Reading a minibinder's interface with a cupin protein, edit by edit

A histidine stood out on one strand of the target, a cupin domain-containing protein, with several side chains of a 91-residue helical minibinder gathered around it. No binding measurements went into this account: every structure and every effect was predicted.

Target sequence: MAALAAITTLAAPASAQPDPKALAYKLPDQIAWQGDPVKGPLTYALWGDPAKPGPYAILVKWPPHQMSRPHTHPNDRHVYVISGTWWVGTGQTFSPDTTMPIPAGSVVTHFARQWHYDGAKDEAAVLEITGEGPQ

Starting binder: MDDKEVRDILVELRWNRKTIKRFKKKAAKEISRRDRREARRLFRRVARLVDKAMRAVRRRDDKALEKADEAVRRALNRARDFLEEAIRRAR

Structure prediction before any mutation:
Amino acid sequence: MAALAAITTLAAPASAQPDPKALAYKLPDQIAWQGDPVKGPLTYALWGDPAKPGPYAILVKWPPHQMSRPHTHPNDRHVYVISGTWWVGTGQTFSPDTTMPIPAGSVVTHFARQWHYDGAKDEAAVLEITGEGPQ
Amino acid sequence: MDDKEVRDILVELRWNRKTIKRFKKKAAKEISRRDRREARRLFRRVARLVDKAMRAVRRRDDKALEKADEAVRRALNRARDFLEEAIRRAR
């Protein structure tokens, strides 16, 4: 006995434009990613300036199959994984194949002056990073 | 450049090439014959540039290594971007 299921396509209501005095936004395709992917991951500043003293927040996009070499930062960096899987390792010996997967929804702190390396494997990873500059 | 920096560059070059090769192989099941031909061409260029970087390492020529490393990364990025677009075209 076969049940016939009706498929109803509902048109989404037209949304009102948010009041620009109350909020500003960029949809994902409106993010003007910065940087040279030859030299590092792409970034987008949310607020503050990571190159200067003071608090900052940035988005970071690791394209698939790209990883940093071991490095340090002078200050703590706090990471939230927005999408994809971020792969992380610690220490000065670069070993990309032994990195730990950090899936979307995870939080991580890279402590100041500790050696680490990180990036993306089969899927891009998008992160939010906050901290006290300079990064 | 010190010896550690050179070793890390080599590890990255080998890892990037290996991972892109796997991605190309996986993508081949989804992309057109024409796009597979172009992917092979892009990947062959990556291989030539890795060889150039390896020669710079053997010579201990830091300036040549820096140039070759940048060229390899640019070629890998192009190959990755092409494969992602080729997958989108096939869907």
């Amino acid at each position: 006995m076969a049940a016939l299921a009706a498929i109803t396509t509902l048109a989404a209501p037209a949304s009102a434009q948010p009041d620009p005095k109350a909020l500003a936004y960029k949809l994902p395709d409106q993010i003007a990613w910065q940087g040279d992917p030859v030299k590092g991951p792409l970034t987008y500043a949310l607020w503050g300036d990571p190159a200067k003293p003071g608090p900052y927040a940035i988005l970071v996009k690791w394209p698939p199959h790209q990883m940093s070499r071991p490095h340090t930062h002078p200050n703590d960096r706090h990471v939230y994984v927005i999408s994809g899987t971020w792969w992380v390792g610690t220490g000065q010996t670069f070993s990309p194949d032994t990195t730990m997967p950090i899936p979307a929804g995870s939080v991580v702190t890279h402590f100041a002056r500790q050696w680490h390396y990180d990036g993306a494997k089969d899927e891009a990873a998008v992160l939010e990073i906050t901290g006290e500059g300079p990064q | 450049m010190d010896d550690k920096e050179v070793r890390d560059i080599l590890v990255e070059l080998r890892w990037n090439r290996k991972t892109i090769k796997r991605f190309k192989k996986k993508a081949a099941k989804e992309i057109s014959r024409r796009d597979r031909r172009e992917a092979r061409r892009l990947f062959r260029r990556v291989a030539r540039l890795v060889d150039k970087a390896m020669r710079a390492v053997r010579r201990r020529d830091d300036k040549a290594l820096e140039k070759a490393d940048e060229a390899v990364r640019r070629a890998l990025n192009r190959a990755r971007d092409f494969l992602e677009e080729a997958i989108r075209r096939a869907r």

That histidine was the target's H65, and both the first and third helices of the binder met it. Helix 1 also ran past the target loops carrying R69, F94, P96 and D97, while helix 3 reached the loop carrying V38 and K39. Each design below was made from the best one so far, called the baseline, and compared with it. All edits were to the binder.

Design 1. The edit was E to I at position 12, in helix 1, where the glutamate lay against the target's R69 and formed a salt bridge with it. Set against the baseline, the variant's predicted binding was far inferior. It could not be placed reliably on the target. Isoleucine has no charge to offer an arginine, so the missing salt bridge was a likely cause.

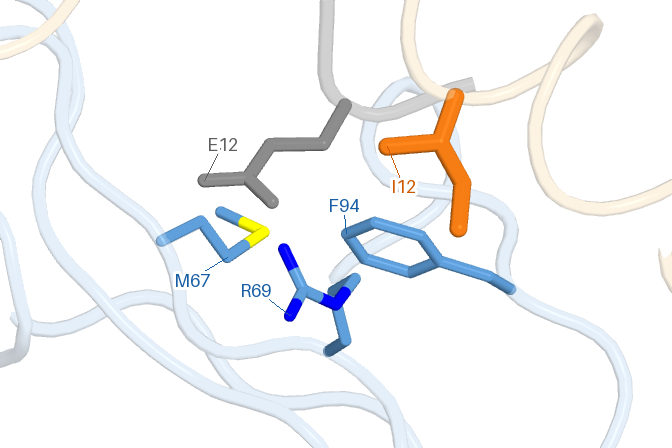
E to I at position 12, overlaid on the baseline pose, with the old side chain in gray, the new one in orange and the target's M67, R69 and F94 in blue. In every panel, a dashed line is a polar contact in that particular model; the text counts only contacts that most of the models share.

Design 2. This design combined N to S at position 16 with R to L at position 73. N16, in helix 1, only grazed the target's H65. R73, in helix 3, rested on the target's V38 and hydrogen-bonded to its backbone, close to the like charge of the target's R69. The predicted effect was a large impairment. No dependable binding arrangement emerged, and this pairing alone could not show which edit was responsible.

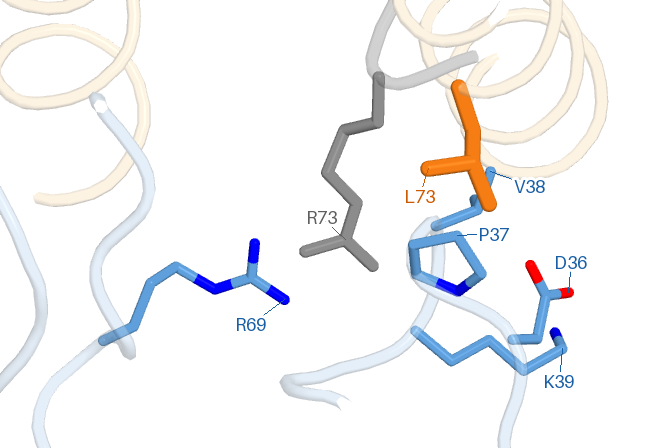
R to L at position 73, overlaid on the baseline pose near the target's P37, V38, K39 and R69.

Design 3. Near the end of helix 3, A to R at position 90 replaced a residue with no lasting contact with the target. Recognition was predicted to continue essentially unaltered. The arginine found no partner either, presumably because it sat too far from the interface, and the baseline kept its alanine.

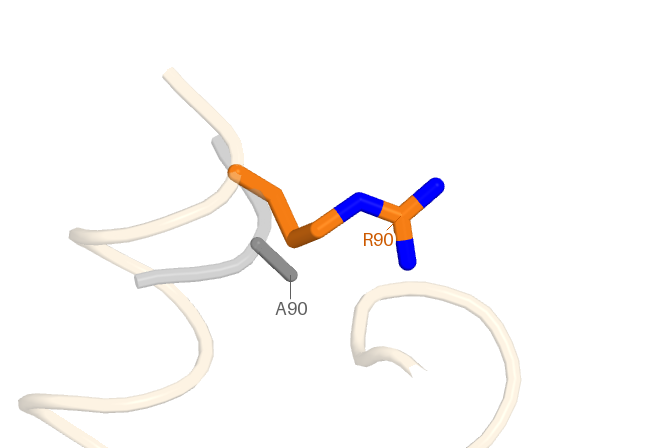
A to R at position 90, with no target residue close enough to be drawn.

Design 4. Helix 1 took two edits, W to R at position 15 and F to L at position 23. The tryptophan had spread across the target's H65, Q66, M67, P96 and K121 and hydrogen-bonded to D97, while the phenylalanine leaned on H65. With these edits, the binder was predicted to grip far worse. Its position on the target became uncertain. Removing two aromatic side chains probably cost a good deal of packing, though their shares could not be separated.

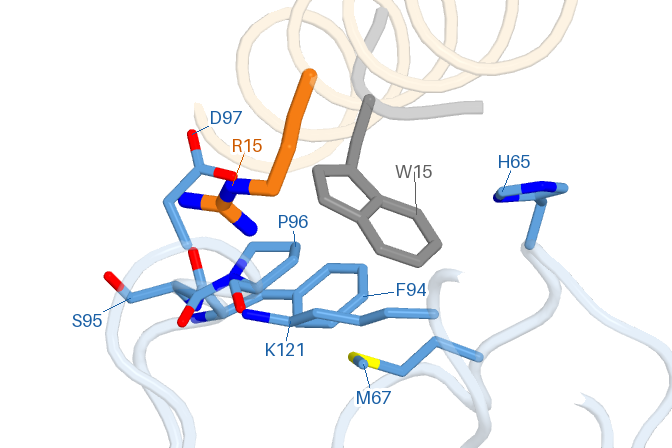
W to R at position 15, overlaid on the baseline pose among the target's H65, M67, P96, D97 and K121.

Design 5. A single edit, W to F at position 15, exchanged the same tryptophan, lodged between the target's H65 strand and P96 loop, for another aromatic residue. The modelled interface bound far worse, with no trustworthy arrangement to inspect. Phenylalanine is smaller and lacks the ring NH that can donate a hydrogen bond, which suggested that the site needed more from this position than aromatic character.

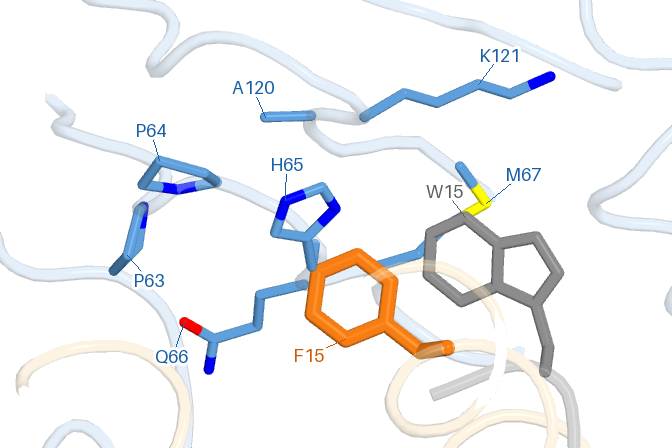
W to F at position 15, overlaid on the baseline pose beside the target's H65, Q66, M67 and K121.

Design 6. In helix 3, E to V at position 84 replaced a glutamate that just brushed the target's P64. Compared with the baseline, predicted binding was practically indistinguishable. The valine made no steady contact, so there was probably little to gain or lose at this edge of the site. The edit was not carried forward.

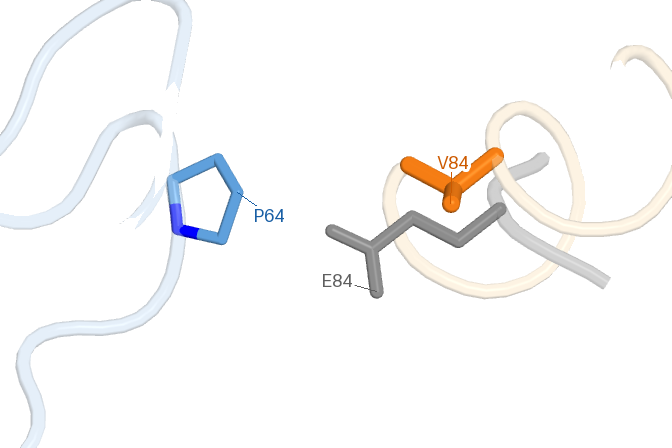
E to V at position 84, near the target's P64.

Design 7. The edit was E to N at position 70, where the helix 3 glutamate touched the target's V38 and formed a salt bridge with K39. The prediction was a probable wash. Asparagine still reached V38 but gave up the salt bridge, and the binder's W15 lost contact with the target's Q66. This charge pair apparently contributed little, as often happens where water competes for both partners. The baseline stayed as it was.

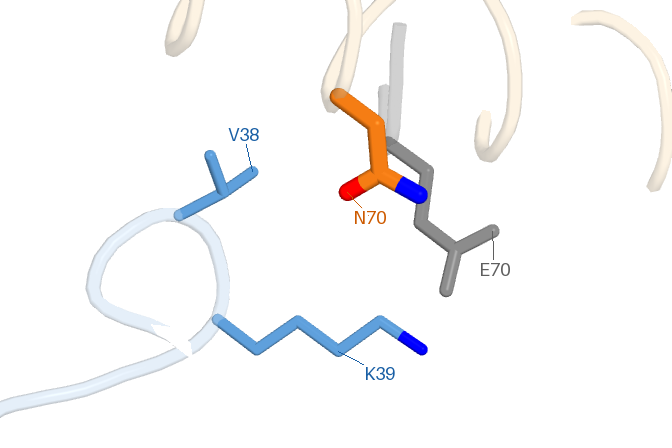
E to N at position 70, beside the target's V38 and K39.

Design 8. Back in helix 1, I to R at position 20 changed one of the side chains pressed against the target's H65. Recognition was predicted to deteriorate sharply, and the binder had no well-defined placement. A long, charged arginine was probably a poor substitute for a compact hydrophobic surface beside the histidine ring.

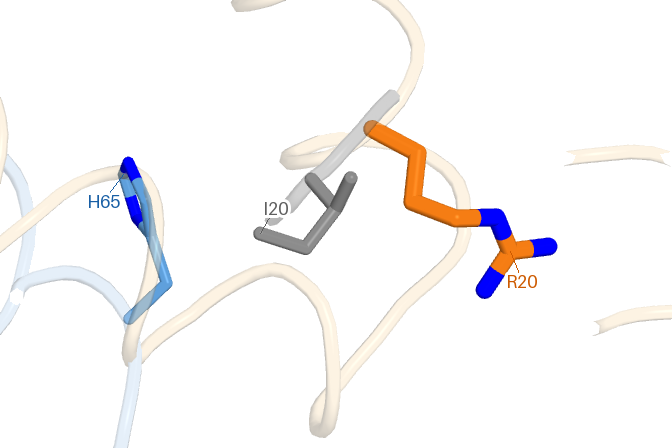
I to R at position 20, overlaid on the baseline pose next to the target's H65.

Design 9. Here N to S at position 16 was made by itself, shortening a side chain that only skimmed the target's H65. With this edit, the binder's computed grip was far worse, and no reliable complex emerged. The edit was therefore enough to account for design 2, leaving the effect of leucine at position 73 unknown. So light a contact did not explain so large a loss.

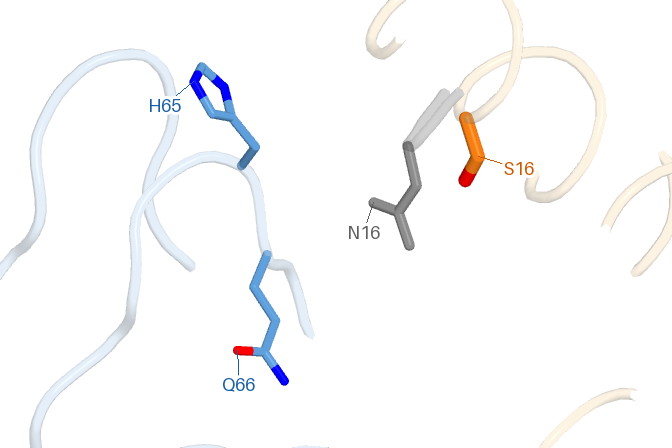
N to S at position 16, overlaid on the baseline pose by the target's H65 and Q66.

Design 10. In helix 3, R to H at position 80 replaced an arginine lying across the target's P64 and H65. The interface was predicted to bind better, and this design became the baseline. The new histidine sat against H65, and the binder's R73 gained a hydrogen bond to the backbone of the target's M67. Meanwhile, the binder's E12 kept its salt bridge to the target's R69 but no longer packed there, and W15 lost its contacts with the target's Q66 and D97. A compact ring may have suited the space beside H65, although these mixed changes gave no clear explanation.

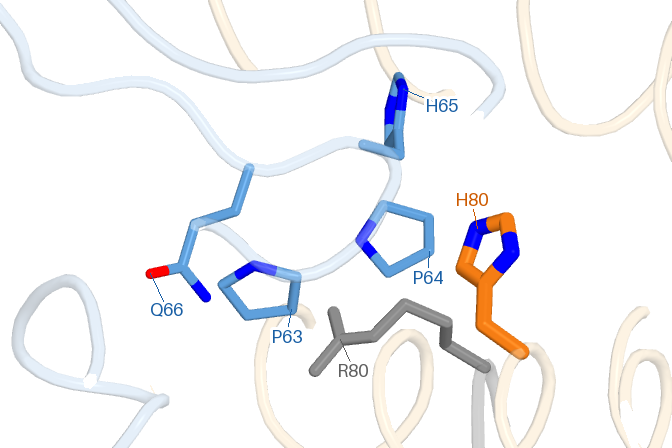
R to H at position 80, with the target's P63, P64, H65 and Q66.

Design 11. The edit was K to L at position 18, a helix 1 lysine that formed a salt bridge with the target's D97. Against the baseline, which now carried H80, predicted binding was far inferior. The variant could not be positioned with any certainty. Leucine cannot pair with an aspartate, so this salt bridge seemed to matter much more than the one at position 70.

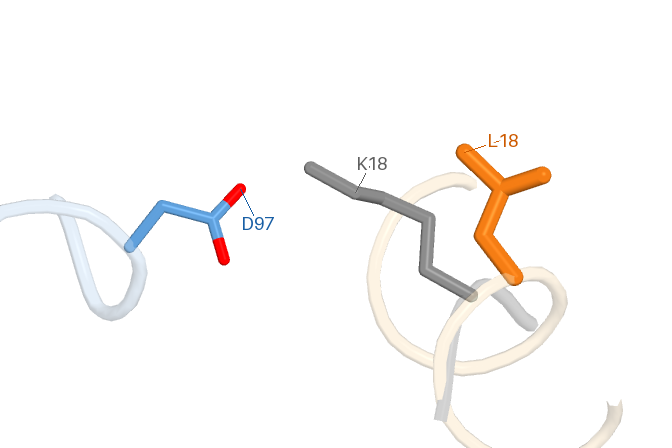
K to L at position 18, overlaid on the baseline pose near the target's D97.

Design 12. Helix 3 took L to Y at position 65 and D to R at position 69. The leucine had no steady target contact, while the aspartate formed a salt bridge with the target's R69, which happened to share its number. The predicted effect was a large improvement, and both edits entered the baseline. The tyrosine just reached the target's R69, and the new arginine sat near that same positive charge, normally an unfavorable arrangement. Elsewhere, the binder's N16 gained a hydrogen bond to the backbone of the target's H65, I20 settled against that histidine, and W15 regained the target's Q66. The binder's D8 and R73 no longer sat as close to the target's R69, and R73 lost its bond to the target's M67. Better seating of helix 1 may have outweighed the repulsion, but the edited residues' own contacts did not explain the gain, and neither could be credited alone.

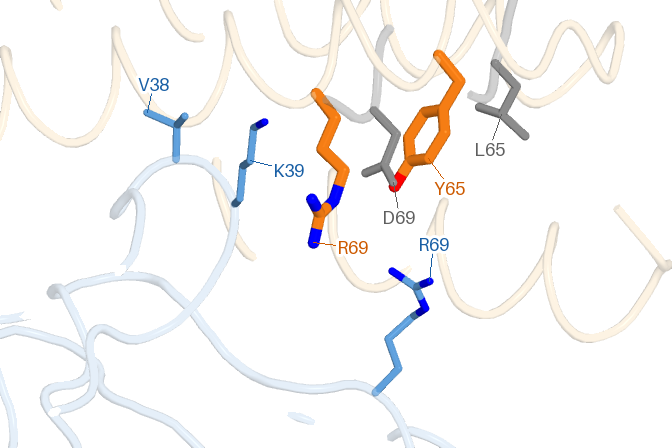
D to R at position 69 and L to Y at position 65, with the target's V38, K39 and R69.

Design 13. This design paired E to W at position 12 with L to S at position 76. The glutamate had bridged to the target's R69 and touched F94, and the helix 3 leucine had rested on H65. Recognition was expected to deteriorate greatly. The tryptophan reached the target's H65, Q66, M67 and F94, while the serine only grazed P64. The binder's R69 gained a hydrogen bond to the backbone of the target's V38, but its K4, W15 and N16 each lost a contact. The added bulk apparently could not repay the lost salt bridge and leucine packing, which fitted design 1 without isolating either edit.

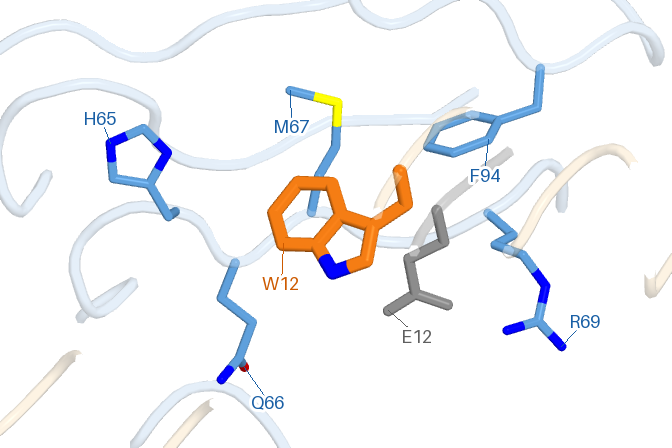
E to W at position 12, among the target's H65, Q66, M67, R69 and F94.

Design 14. In helix 1, I to N at position 9 came with W to F at position 15. The isoleucine had lain against the target's R69, and the tryptophan had covered its broad patch around M67 and P96. With both edits, the binder was predicted to hold the target far less well. The asparagine scarcely reached R69, and the phenylalanine only brushed the target's D97. The whole binder shifted, taking its K4 off the target's Q92 and its D8 off F94. Given design 5, losing the tryptophan was a plausible cause, though position 9 may have contributed.

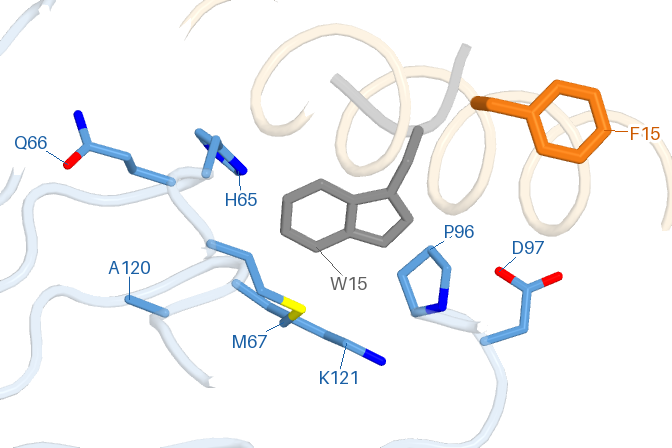
W to F at position 15, with the target's H65, Q66, M67, P96, D97 and K121.

Design 15. The edits were V to A at position 11 and F to Y at position 23, both in helix 1. The valine had touched the target's F94 and P96, and the phenylalanine its H65 and D122. The computed interface bound far worse. Alanine kept only F94, while tyrosine kept both partners. The binder's W15 picked up the target's D97 and the two R69 side chains drew apart, but the target's H65 lost its packing with T19 and its hydrogen bond with H80. Either the smaller side chain or the added hydroxyl could have disturbed the fit.

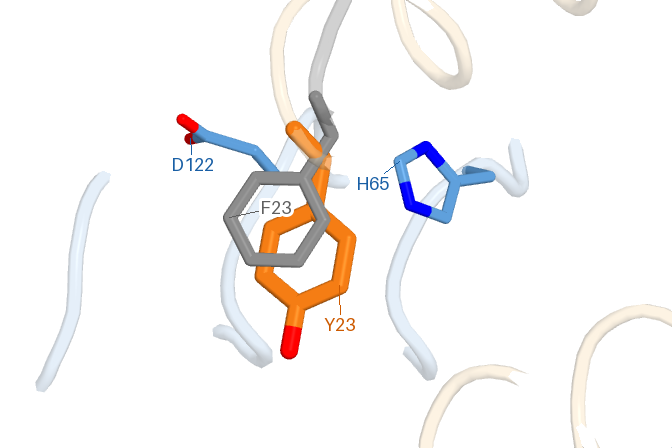
F to Y at position 23, beside the target's H65 and D122.

Design 16. This design joined I to S at position 20 with H to T at position 80. Both old residues had lain against the target's H65, and H80 also hydrogen-bonded to it and touched P64. Next to the baseline, predicted binding was inferior. Serine hardly reached H65, threonine kept only P64, and the binder's T19 lost its H65 contact too. Two small polar residues probably left the target histidine too loosely enclosed.

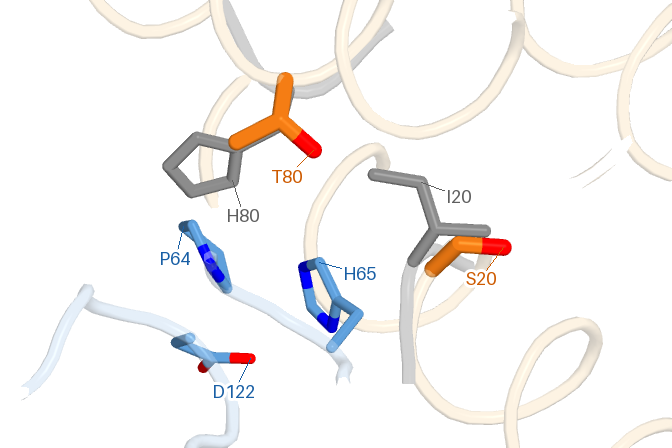
H to T at position 80 and I to S at position 20, with the target's P64, H65 and D122.

Design 17. In helix 3, N to S at position 77 shortened a side chain in glancing contact with the target's P37, V38, P63 and Q66. The prediction was an improvement, and the edit was kept. Serine made no lasting contact with the target. It may have relieved some crowding, but the contacts did not establish a reason.

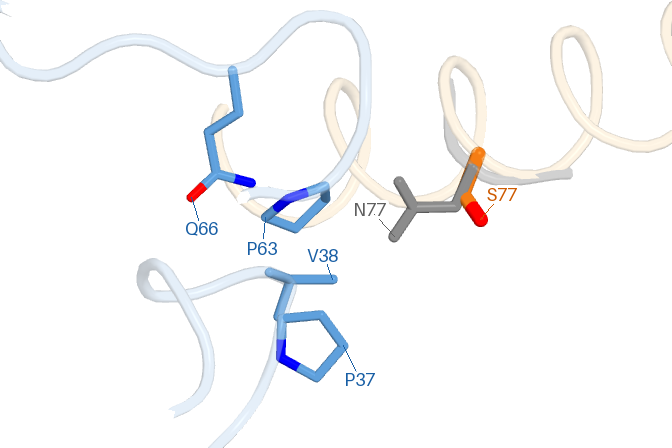
N to S at position 77, near the target's P37, V38, P63 and Q66.

Design 17 was the best of the series, with predicted binding far better than that of the starting binder and a confidently modelled interface. It carried L to Y at position 65, D to R at position 69, N to S at position 77 and R to H at position 80.

Final binder: MDDKEVRDILVELRWNRKTIKRFKKKAAKEISRRDRREARRLFRRVARLVDKAMRAVRRRDDKAYEKAREAVRRALSRAHDFLEEAIRRAR

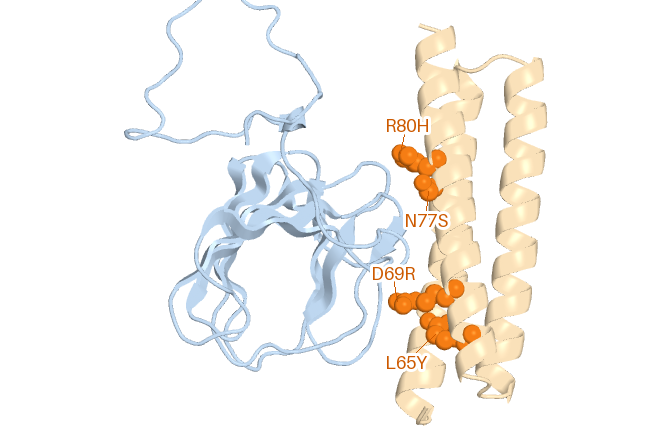
The whole final complex, with the target in pale blue, the binder in pale orange and the side chains that differ from the start as orange spheres.

The predictions favored a binder that closely surrounded the target's H65. In the final model, the binder's I20, F23 and L76 supplied hydrophobic surface, T19 and H80 both touched and hydrogen-bonded to the histidine, and N16 bonded to its backbone. Along helix 1, they favored tryptophan at position 15, flanked by a negative charge at 12 for the target's R69 and a positive charge at 18 for its D97. The binder's V11 covered the target's F94 and P96, though it, like F23 and L76, was only ever edited alongside another residue.

Helix 3 allowed more change. There the predictions favored histidine at 80, a small serine at 77, and tyrosine at 65 together with arginine at 69, and they were indifferent to the edits tried at 70, 84 and 90. What they disfavored was removing the charge at 12 or 18, replacing the tryptophan even with phenylalanine, shortening N16 to serine, or putting arginine or small polar side chains in place of the hydrophobic residues around the target's H65.